The binder, an antibody Fv, covers a largely helical surface of a plasmid stabilization system protein from Nostocales, along with an adjoining strand. Acidic side chains mix with hydrophobic ones across this patch. Every structure and binding verdict here comes from computation rather than experiment.

Target: MNLGIESNNQQLNRNKVALLDKAQISLDALQTKDQEKVIRVINYLENFPDCSMLKINRIKSVPNYFIARAGVKYRIIFKFQDVEVTIVDIVNHDRLERLYGSLEMDRI

Starting Fv: VH: EVQLVQSGAEVKKPGSSVKVSCKASGYLFTYYNMHWVRQAPGQGLEWIGEISPNSGKTNYNQKFKDRATLTVDKSTSTAYMELSSLRSEDTAVYYCARGLLRSGYLTPFFIWGQGTLVTVSS VL: DIQMTQSPSSVSASVGDRVTITCKASQGISKYLAWYQQKPGKSPKLLIYAASLTRSGVPSRFSDSGSGTDFTLTISSLQPEDFATYFCQQYYSTPLTFGGGTKVEIK

Structure prediction before any mutation:
């Protein structure tokens, strides 16, 4: 992410990606193997919306909000606007329905 | 749980060097830059610099550029800060700190080590 | 380098008082300001960042305002656990720089 990975990066072709503090707290609470799985998906969002390898749904009721799958277990809720991805929350899939109810979504 | 655990307090003579360690656990060490900050007794905080564990790339506060050296050991998830040519005004608590996961942005410091007191006295 | 000027340097207050701390940047830093709380012998703890972002788990009595160069941290009703030193920090550009701190003491 910000680890000096962008040695010759093309800033014009990549999104900026940042976590809100509650998403970082959720990430830090995971076992490290699960952290790595989630972070790999987050890193790929630098290319959003060009993310054909990811399973991403758009939330119809909330403009600019999306959900990416991170394995079977986790869901990453993010906002995309102005070449910036903001990770809002990271939740267990089993808890998504309880926390957010049935969401109307489009596969993208 | 995410933790940053630093080495113990040190007493040093002027002109010598000190190397403080910071062992990270509970998170993927190479995915976050490590920052170093110091605090003189009864005073404010001063940013020394940062290191990217994956590449070893560093960015130093110019005040410390000629005396500070930041390194990492990825195999032990440990960061090091070495300060040379010590003077009495280098007496401070030295902290390692980790920010939030992000790309293309600077972050504030979300996780802090417990601090290492370095005392420089003749 | 961006200089951060924090005032007051100390304040004596009682439980229930409203405390206001100001922080001024020597040049514009947009919203990229953070506030830390530090208790004696402890590491700093992040309270608020990016001005408009409310950190989860921070009591509602803590609020901030400002943009550009002038920023304020307000504690609306001081509690016993709030007696500490508070620092602002800009993270707009390196070198990252901090205010001089404000010590909030019991009266």
């Amino acid at each position: 992410m910000n680890l000096g990975i962008e040695s010759n990066n093309q800033q014009l072709n990549r999104n900026k990606v940042a976590l809100l503090d509650k998403a970082q707290i959720s990430l830090d609470a995971l076992q490290t193997k699960d952290q790595e799985k989630v972070i790999r998906v987050i890193n790929y969002l630098e290319n959003f919306p060009d993310c054909s390898m990811l399973k991403i749904n758009r939330i119809k009721s909330v403009p600019n909000y999306f959900i990416a799958r991170a394995g079977v277990k986790y869901r990453i809720i993010f906002k995309f606007q102005d070449v910036e991805v903001t990770i809002v929350d990271i939740v267990n899939h089993d808890r998504l329905e309880r926390l957010y109810g049935s969401l109307e979504m489009d596969r993208i | 749980e995410v933790q940053l655990v630093q080495s113990g307090a040190e007493v040093k003579k002027p002109g010598s060097s000190v190397k403080v360690s910071c062992k990270a656990s509970g998170y993927l060490f190479t995915y976050y830059n490590m920052h170093w900050v110091r605090q003189a007794p009864g005073q404010g905080l001063e940013w020394i610099g940062e290191i990217s564990p994956n590449s070893g790339k560093t960015n130093y506060n110019q005040k410390f550029k000629d005396r500070a050296t930041l390194t990492v050991d990825k195999s032990t998830s440990t960061a090091y800060m070495e300060l040379s040519s010590l003077r009495s005004e280098d007496t401070a608590v030295y902290y390692c700190a980790r920010g939030l996961l992000r790309s293309g942005y600077l972050t504030p410091f979300f996780i802090w080590g417990q601090g290492t007191l370095v005392t420089v006295s003749s | 380098d961006i200089q951060m000027t924090q005032s007051p340097s100390s304040v004596s207050a009682s439980v229930g008082d409203r405390v206001t701390i100001t922080c001024k940047a020597s040049q514009g830093i947009s919203k990229y300001l953070a506030w830390y709380q530090q208790k004696p012998g402890k590491s700093p703890k992040l309270l608020i960042y990016a001005a408009s972002l409310t950190r989860s788990g921070v009591p509602s009595r803590f609020s901030d305002s400002g943009s550009g160069t002038d920023f304020t941290l307000t504690i609306s009703s001081l509690q016993p656990e709030d007696f500490a030193t508070y620092f602002c920090q800009q993270y707009y550009s390196t070198p990252l720089t901090f205010g001089g701190g404000t010590k909030v003491e019991i009266k």

Numbering is sequential along each chain. Binder residues are marked HC (heavy chain) or LC (light chain), and unmarked residues are the target's. Each mutant is made from, and compared with, the working design, initially the starting Fv.

## Mutant 1

HC G26A/Y32N/Y105F/F110V changes residues that hydrogen-bond to Q35, Q24 and E84, plus a phenylalanine lying against D21, Q24 and I25. The mutant is predicted to bind far more weakly. No reliable pose emerges, and no single mutation can be blamed.

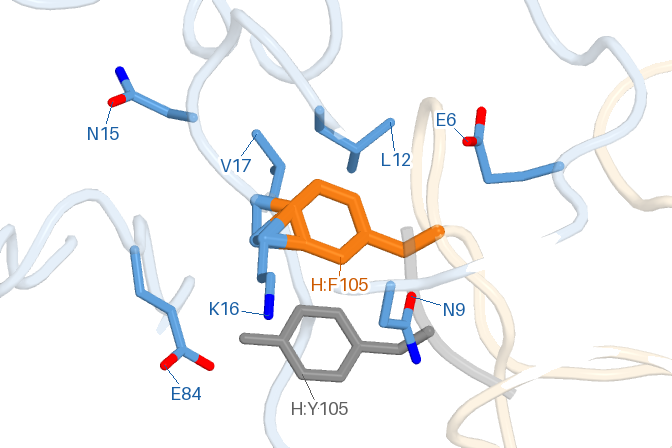
HC Y105F near K16, V17 and E84, with the old side chain gray, the new one orange and target residues blue. Dashes in these pictures mark polar contacts in a single prediction; the text goes by what most predictions agree on, which may be fewer bonds.

## Mutant 2

In HC Y27N/L101I/Y105D/F110H, the original leucine nestles against L19, I39 and I42, while the aromatics respectively graze Q35, bond to E84 and cover I25. The set is predicted to impair binding severely, leaving no dependable contacts to interpret.

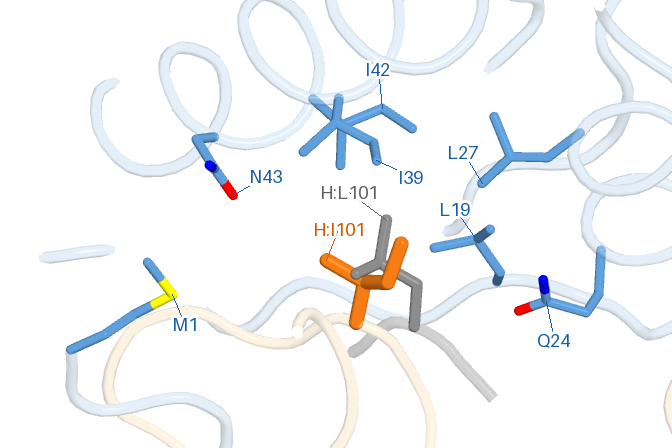
HC L101I among L19, Q24, I39 and I42.

## Mutant 3

HC L100E replaces a CDR-H3 leucine resting on Q24. This alone is predicted to impair binding greatly, and the placement becomes uncertain. A carboxylate is probably unwelcome so close to the acidic D21.

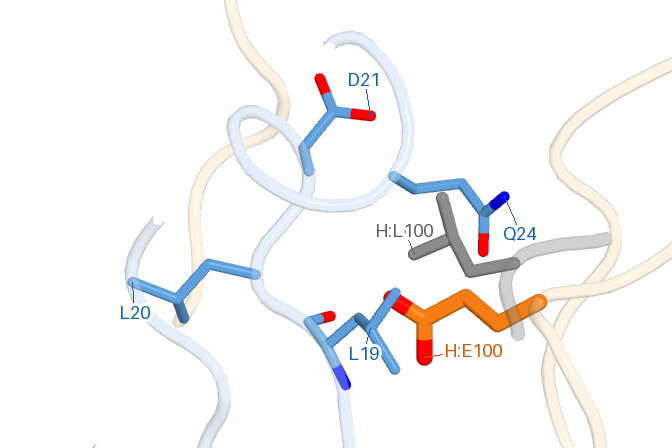
HC L100E beside L19, D21 and Q24.

## Mutant 4

HC Y27R/T30V/Y105I comes with LC S56G. HC Y27 brushes T32 and Q35, HC T30 has no steady partner, and HC Y105 and LC S56 hydrogen-bond to E84 and D21. Much weaker binding is predicted, with no settled pose to show why.

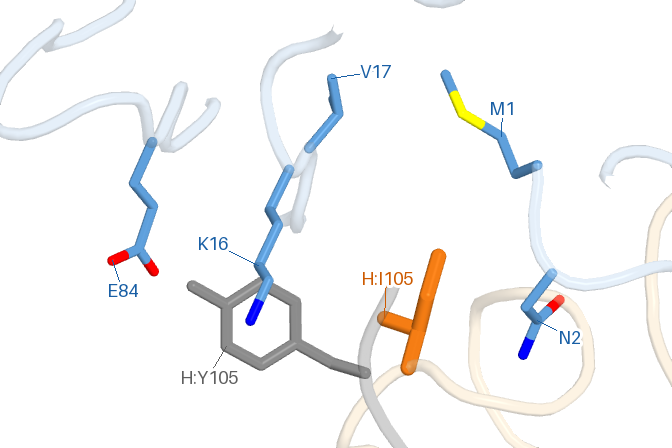
HC Y105I near K16 and E84, overlaid on the working design's pose.

## Mutant 5

HC Y105F, now alone, removes the hydroxyl that bonds to E84. Predicted binding is essentially unchanged. The ring leaves E84 but stays on K16 and meets V17, so the hydrogen bond looks dispensable. The working design keeps its tyrosine.

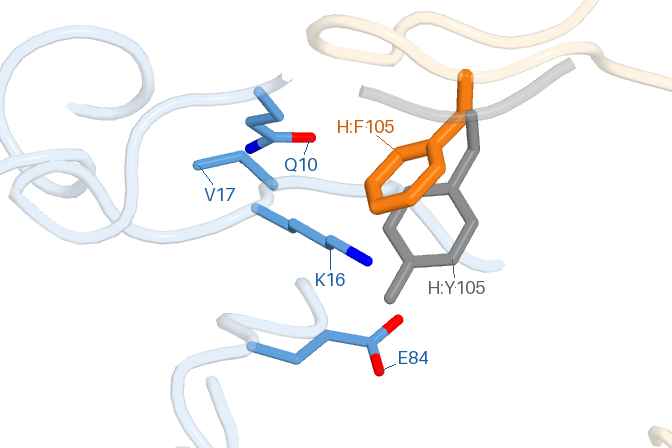
HC Y105F with K16, V17 and E84.

## Mutant 6

HC Y32F/R98H/G104T/T107H alters a hydrogen-bond partner of Q24, the salt-bridge partner of D28 and two loop residues with little or no target contact. The combination is predicted to bind much more weakly and has no convincing pose. Losing those polar anchors is one possible cause, and distorting CDR-H3 is another.

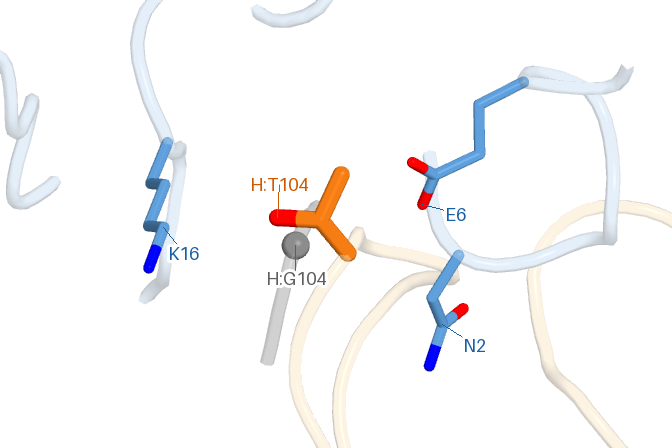
HC G104T near E6 and K16, overlaid on the working design's pose.

## Mutant 7

HC N33D/L100Q/R102T/Y105L replaces an asparagine skimming L3 and residues lying against Q24, A18 and K16. Predicted binding holds level, and the set is not kept. HC Q100 and HC T102 bond to the backbones of L19 and V17, while HC F110 slips off Q24 and I25, so gains may offset losses. Tolerance of neutral glutamine supports charge as the problem with HC L100E.

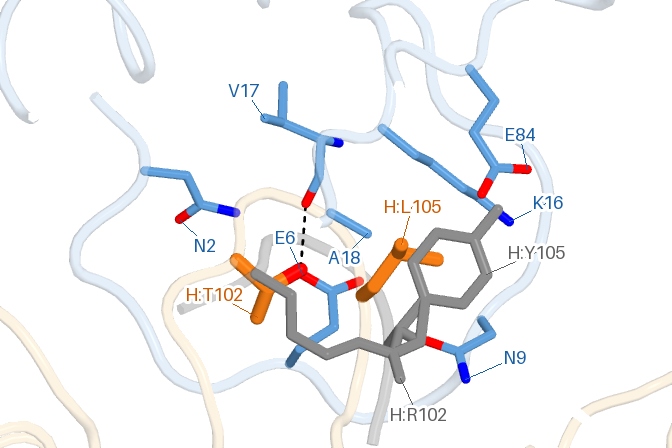
HC R102T/Y105L near N9, K16, V17 and A18.

## Mutant 8

HC G26D/S55T/L101P/Y105A changes the glycine bonded to Q35, a noncontacting serine, the leucine whose backbone pairs with L19, and the tyrosine on K16. These are predicted to impair binding sharply, and no clear pose remains. Proline lacks an amide hydrogen and could disrupt the pairing, though its effect is not isolated.

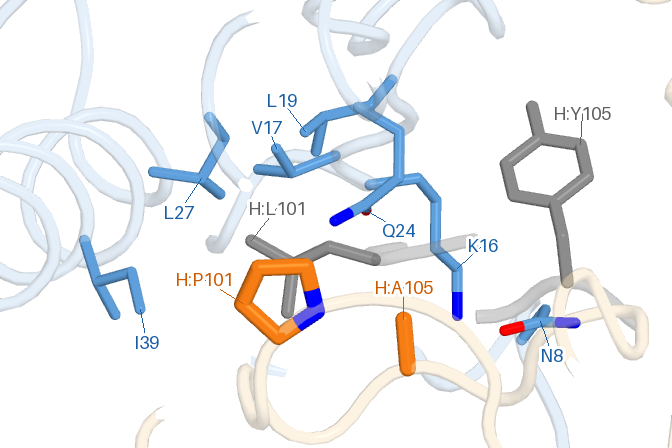
HC L101P/Y105A with K16, L19, Q24 and I39.

## Mutant 9

LC Y49W enlarges a framework residue that lies against D21 and bonds to its backbone. The prediction barely moves, so tyrosine stays. Tryptophan keeps the packing without the bond, suggesting that an aromatic face suffices.

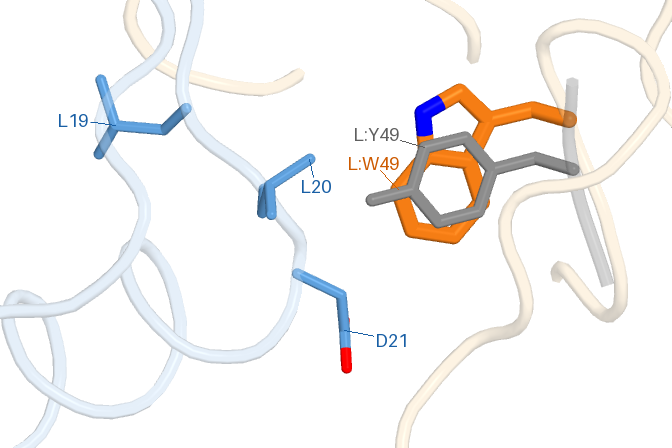
LC Y49W beside L19, L20 and D21.

## Mutant 10

HC Y32R/S55Y/G104D is joined by LC L53H. Of the original residues, only HC Y32 makes a firm contact, its bond to Q24. This mutant is predicted to bind far more weakly, and its placement is too uncertain to reveal the cause.

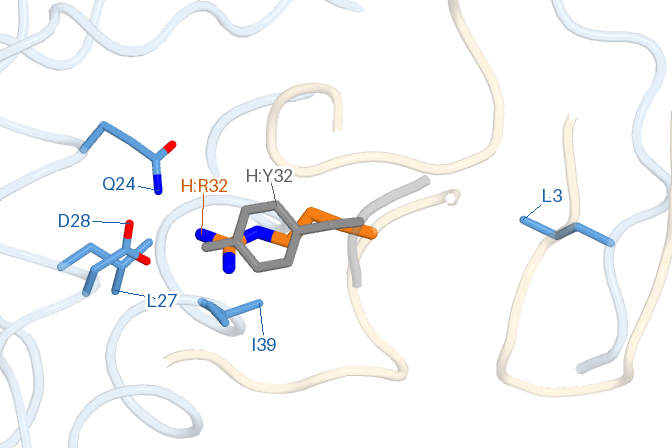
HC Y32R near Q24, L27 and D28.

## Mutant 11

HC L100R/R102T/S103G with LC Y92K changes CDR-H3 residues touching Q24, A18, V17 and E46, plus a noncontacting tyrosine. Predicted binding is about the same, and the working design stands. The pose shifts and the mutated loop positions largely disengage. New links from HC Y31 to E36 and LC K31 to E84 may compensate.

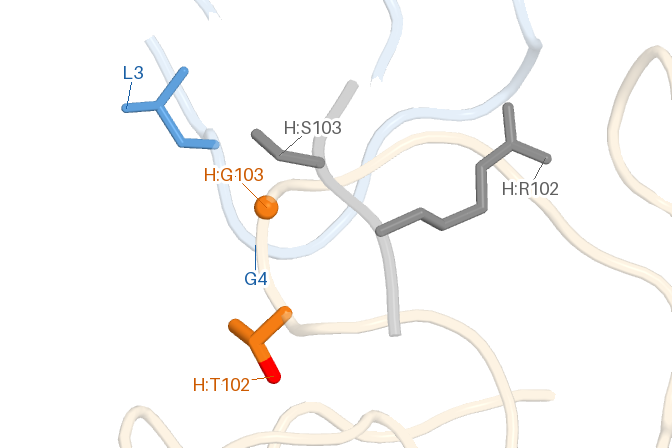
HC R102T/S103G near L3 and G4, with the old binder laid onto the new pose.

## Mutant 12

LC T94L replaces a CDR-L3 threonine that has no steady target contact. The mutant is predicted to bind far more tightly and becomes the working design. Leucine makes no steady contact either, so the interface does not explain the gain. An indirect effect on loop packing is conceivable.

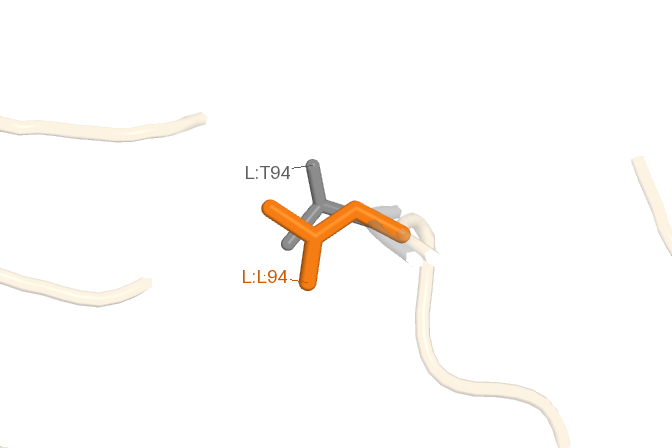
LC T94L, with no target residue close enough to draw.

## Mutant 13

HC T30H changes a CDR-H1 residue with no lasting target partner. Predicted binding is little affected, and the mutation is dropped. Histidine also stays disengaged, which probably accounts for the indifference.

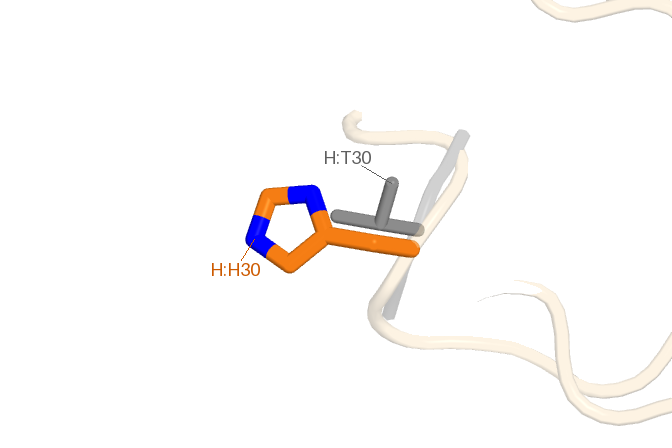
HC T30H, with no target residue in drawing range.

## Mutant 14

HC Y32N/N59F/L101N/S103Y alters a noncontacting asparagine and residues bonded to Q24, L19, V17 and E46. Together they are predicted to impair binding heavily, and the pose is unresolved. A polar group facing L19 and I39, or a bulky ring beside V17, could contribute.

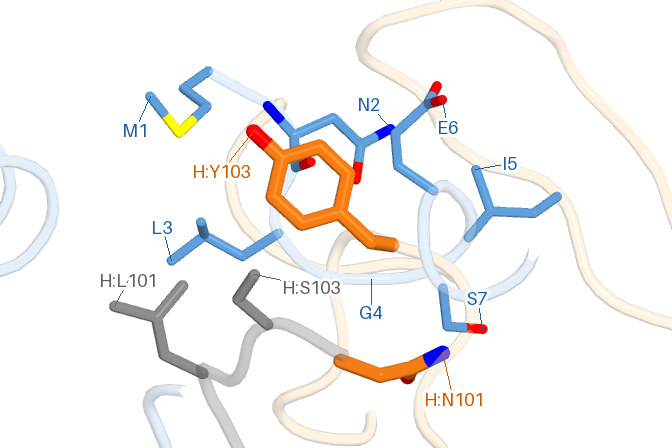
HC L101N/S103Y near M1 through S7, overlaid on the working design's pose.

## Mutant 15

HC Y32A/N54R/Y105T with LC R55G shortens side chains touching Q24, K16, E84 and D21, and adds an arginine at a noncontacting site. The Fv is predicted to bind much more weakly. It finds no consistent seat, perhaps because several contacts are stripped at once.

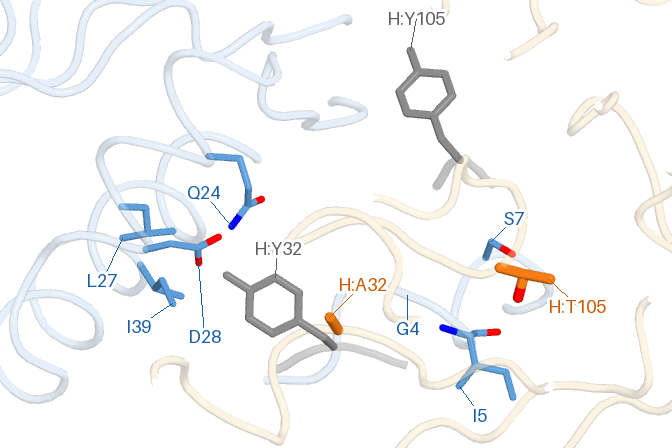
HC Y32A/Y105T with Q24, L27 and D28, overlaid on the working design's pose.

## Mutant 16

HC Y31F/R102S accompanies LC Y32P/Y49F. HC Y31 rests on I39, HC R102 rests on A18, LC Y32 has no steady partner, and LC Y49 bonds to D21. The mutant is predicted to bind more tightly, and all four mutations join the working design.

The phenylalanines keep their places on I39 and D21, while HC S102 only grazes M1 and V17. HC L101 gains contact with I42 but loses its backbone bond to L19. Better hydrophobic packing may help, but no mutation can be credited individually.

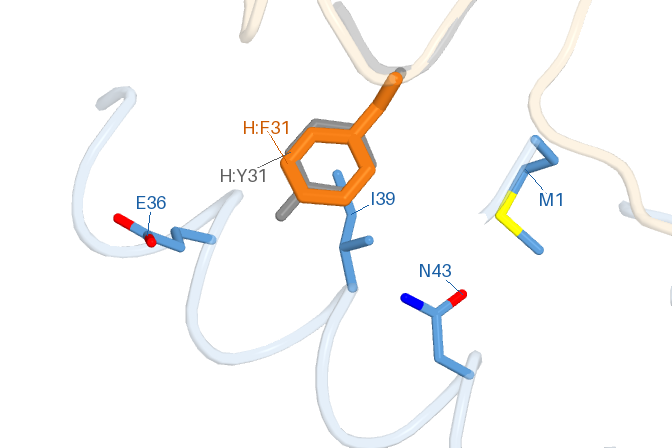
HC Y31F near E36, I39 and N43.

## Mutant 17

HC Y27N replaces a tyrosine that only brushes T32 and Q35. It is predicted to impair binding drastically, leaving no reliable pose. Such light contacts cannot explain this, so the ring may instead brace CDR-H1. Its loss could also have hurt mutants 2 and 4.

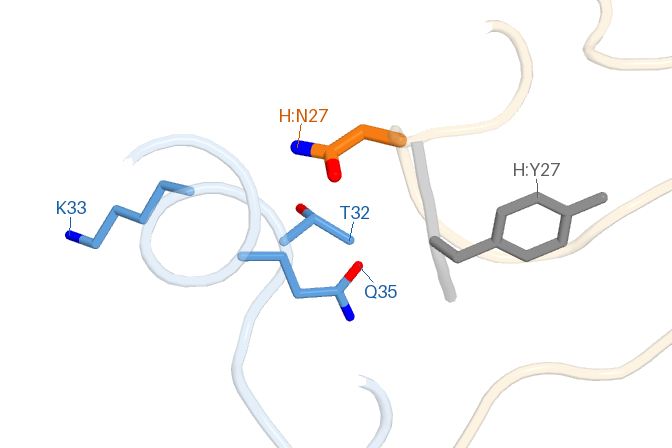
HC Y27N near T32, K33 and Q35, overlaid on the working design's pose.

## What the target wants

The best design is mutant 16, carrying HC Y31F/R102S and LC Y32P/Y49F/T94L. It is predicted to bind far more tightly than the start, with a confidently modelled interface.

Final Fv: VH: EVQLVQSGAEVKKPGSSVKVSCKASGYLFTFYNMHWVRQAPGQGLEWIGEISPNSGKTNYNQKFKDRATLTVDKSTSTAYMELSSLRSEDTAVYYCARGLLSSGYLTPFFIWGQGTLVTVSS VL: DIQMTQSPSSVSASVGDRVTITCKASQGISKPLAWYQQKPGKSPKLLIFAASLTRSGVPSRFSDSGSGTDFTLTISSLQPEDFATYFCQQYYSLPLTFGGGTKVEIK

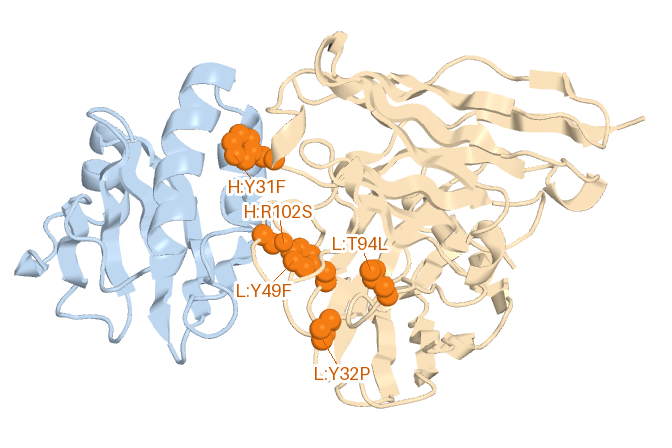
The final complex, with the target pale blue, the binder pale orange and side chains that differ from the start as orange spheres.

The predictions favor a hydrophobic center, with HC L101 against L19, I39 and I42, HC F31 on I39, and HC F110 across D21, Q24 and I25. Polar partners surround it: HC Y32 for Q24, HC R98 for D28, HC S103 for V17 and E46, and the HC G26 backbone for Q35. Every mutant altering HC Y32, HC R98, HC L101 or HC F110 fares badly, though always with other mutations present.

There is more latitude at LC 49, where different aromatics can cover D21, and at HC 105, which needs no hydroxyl to lie on K16. The predictions argue against negative charge at HC 100 and against losing the tyrosine at HC 27, and they strongly favor leucine at LC 94. Those last two positions show that a residue can matter greatly while making little or no contact with the target.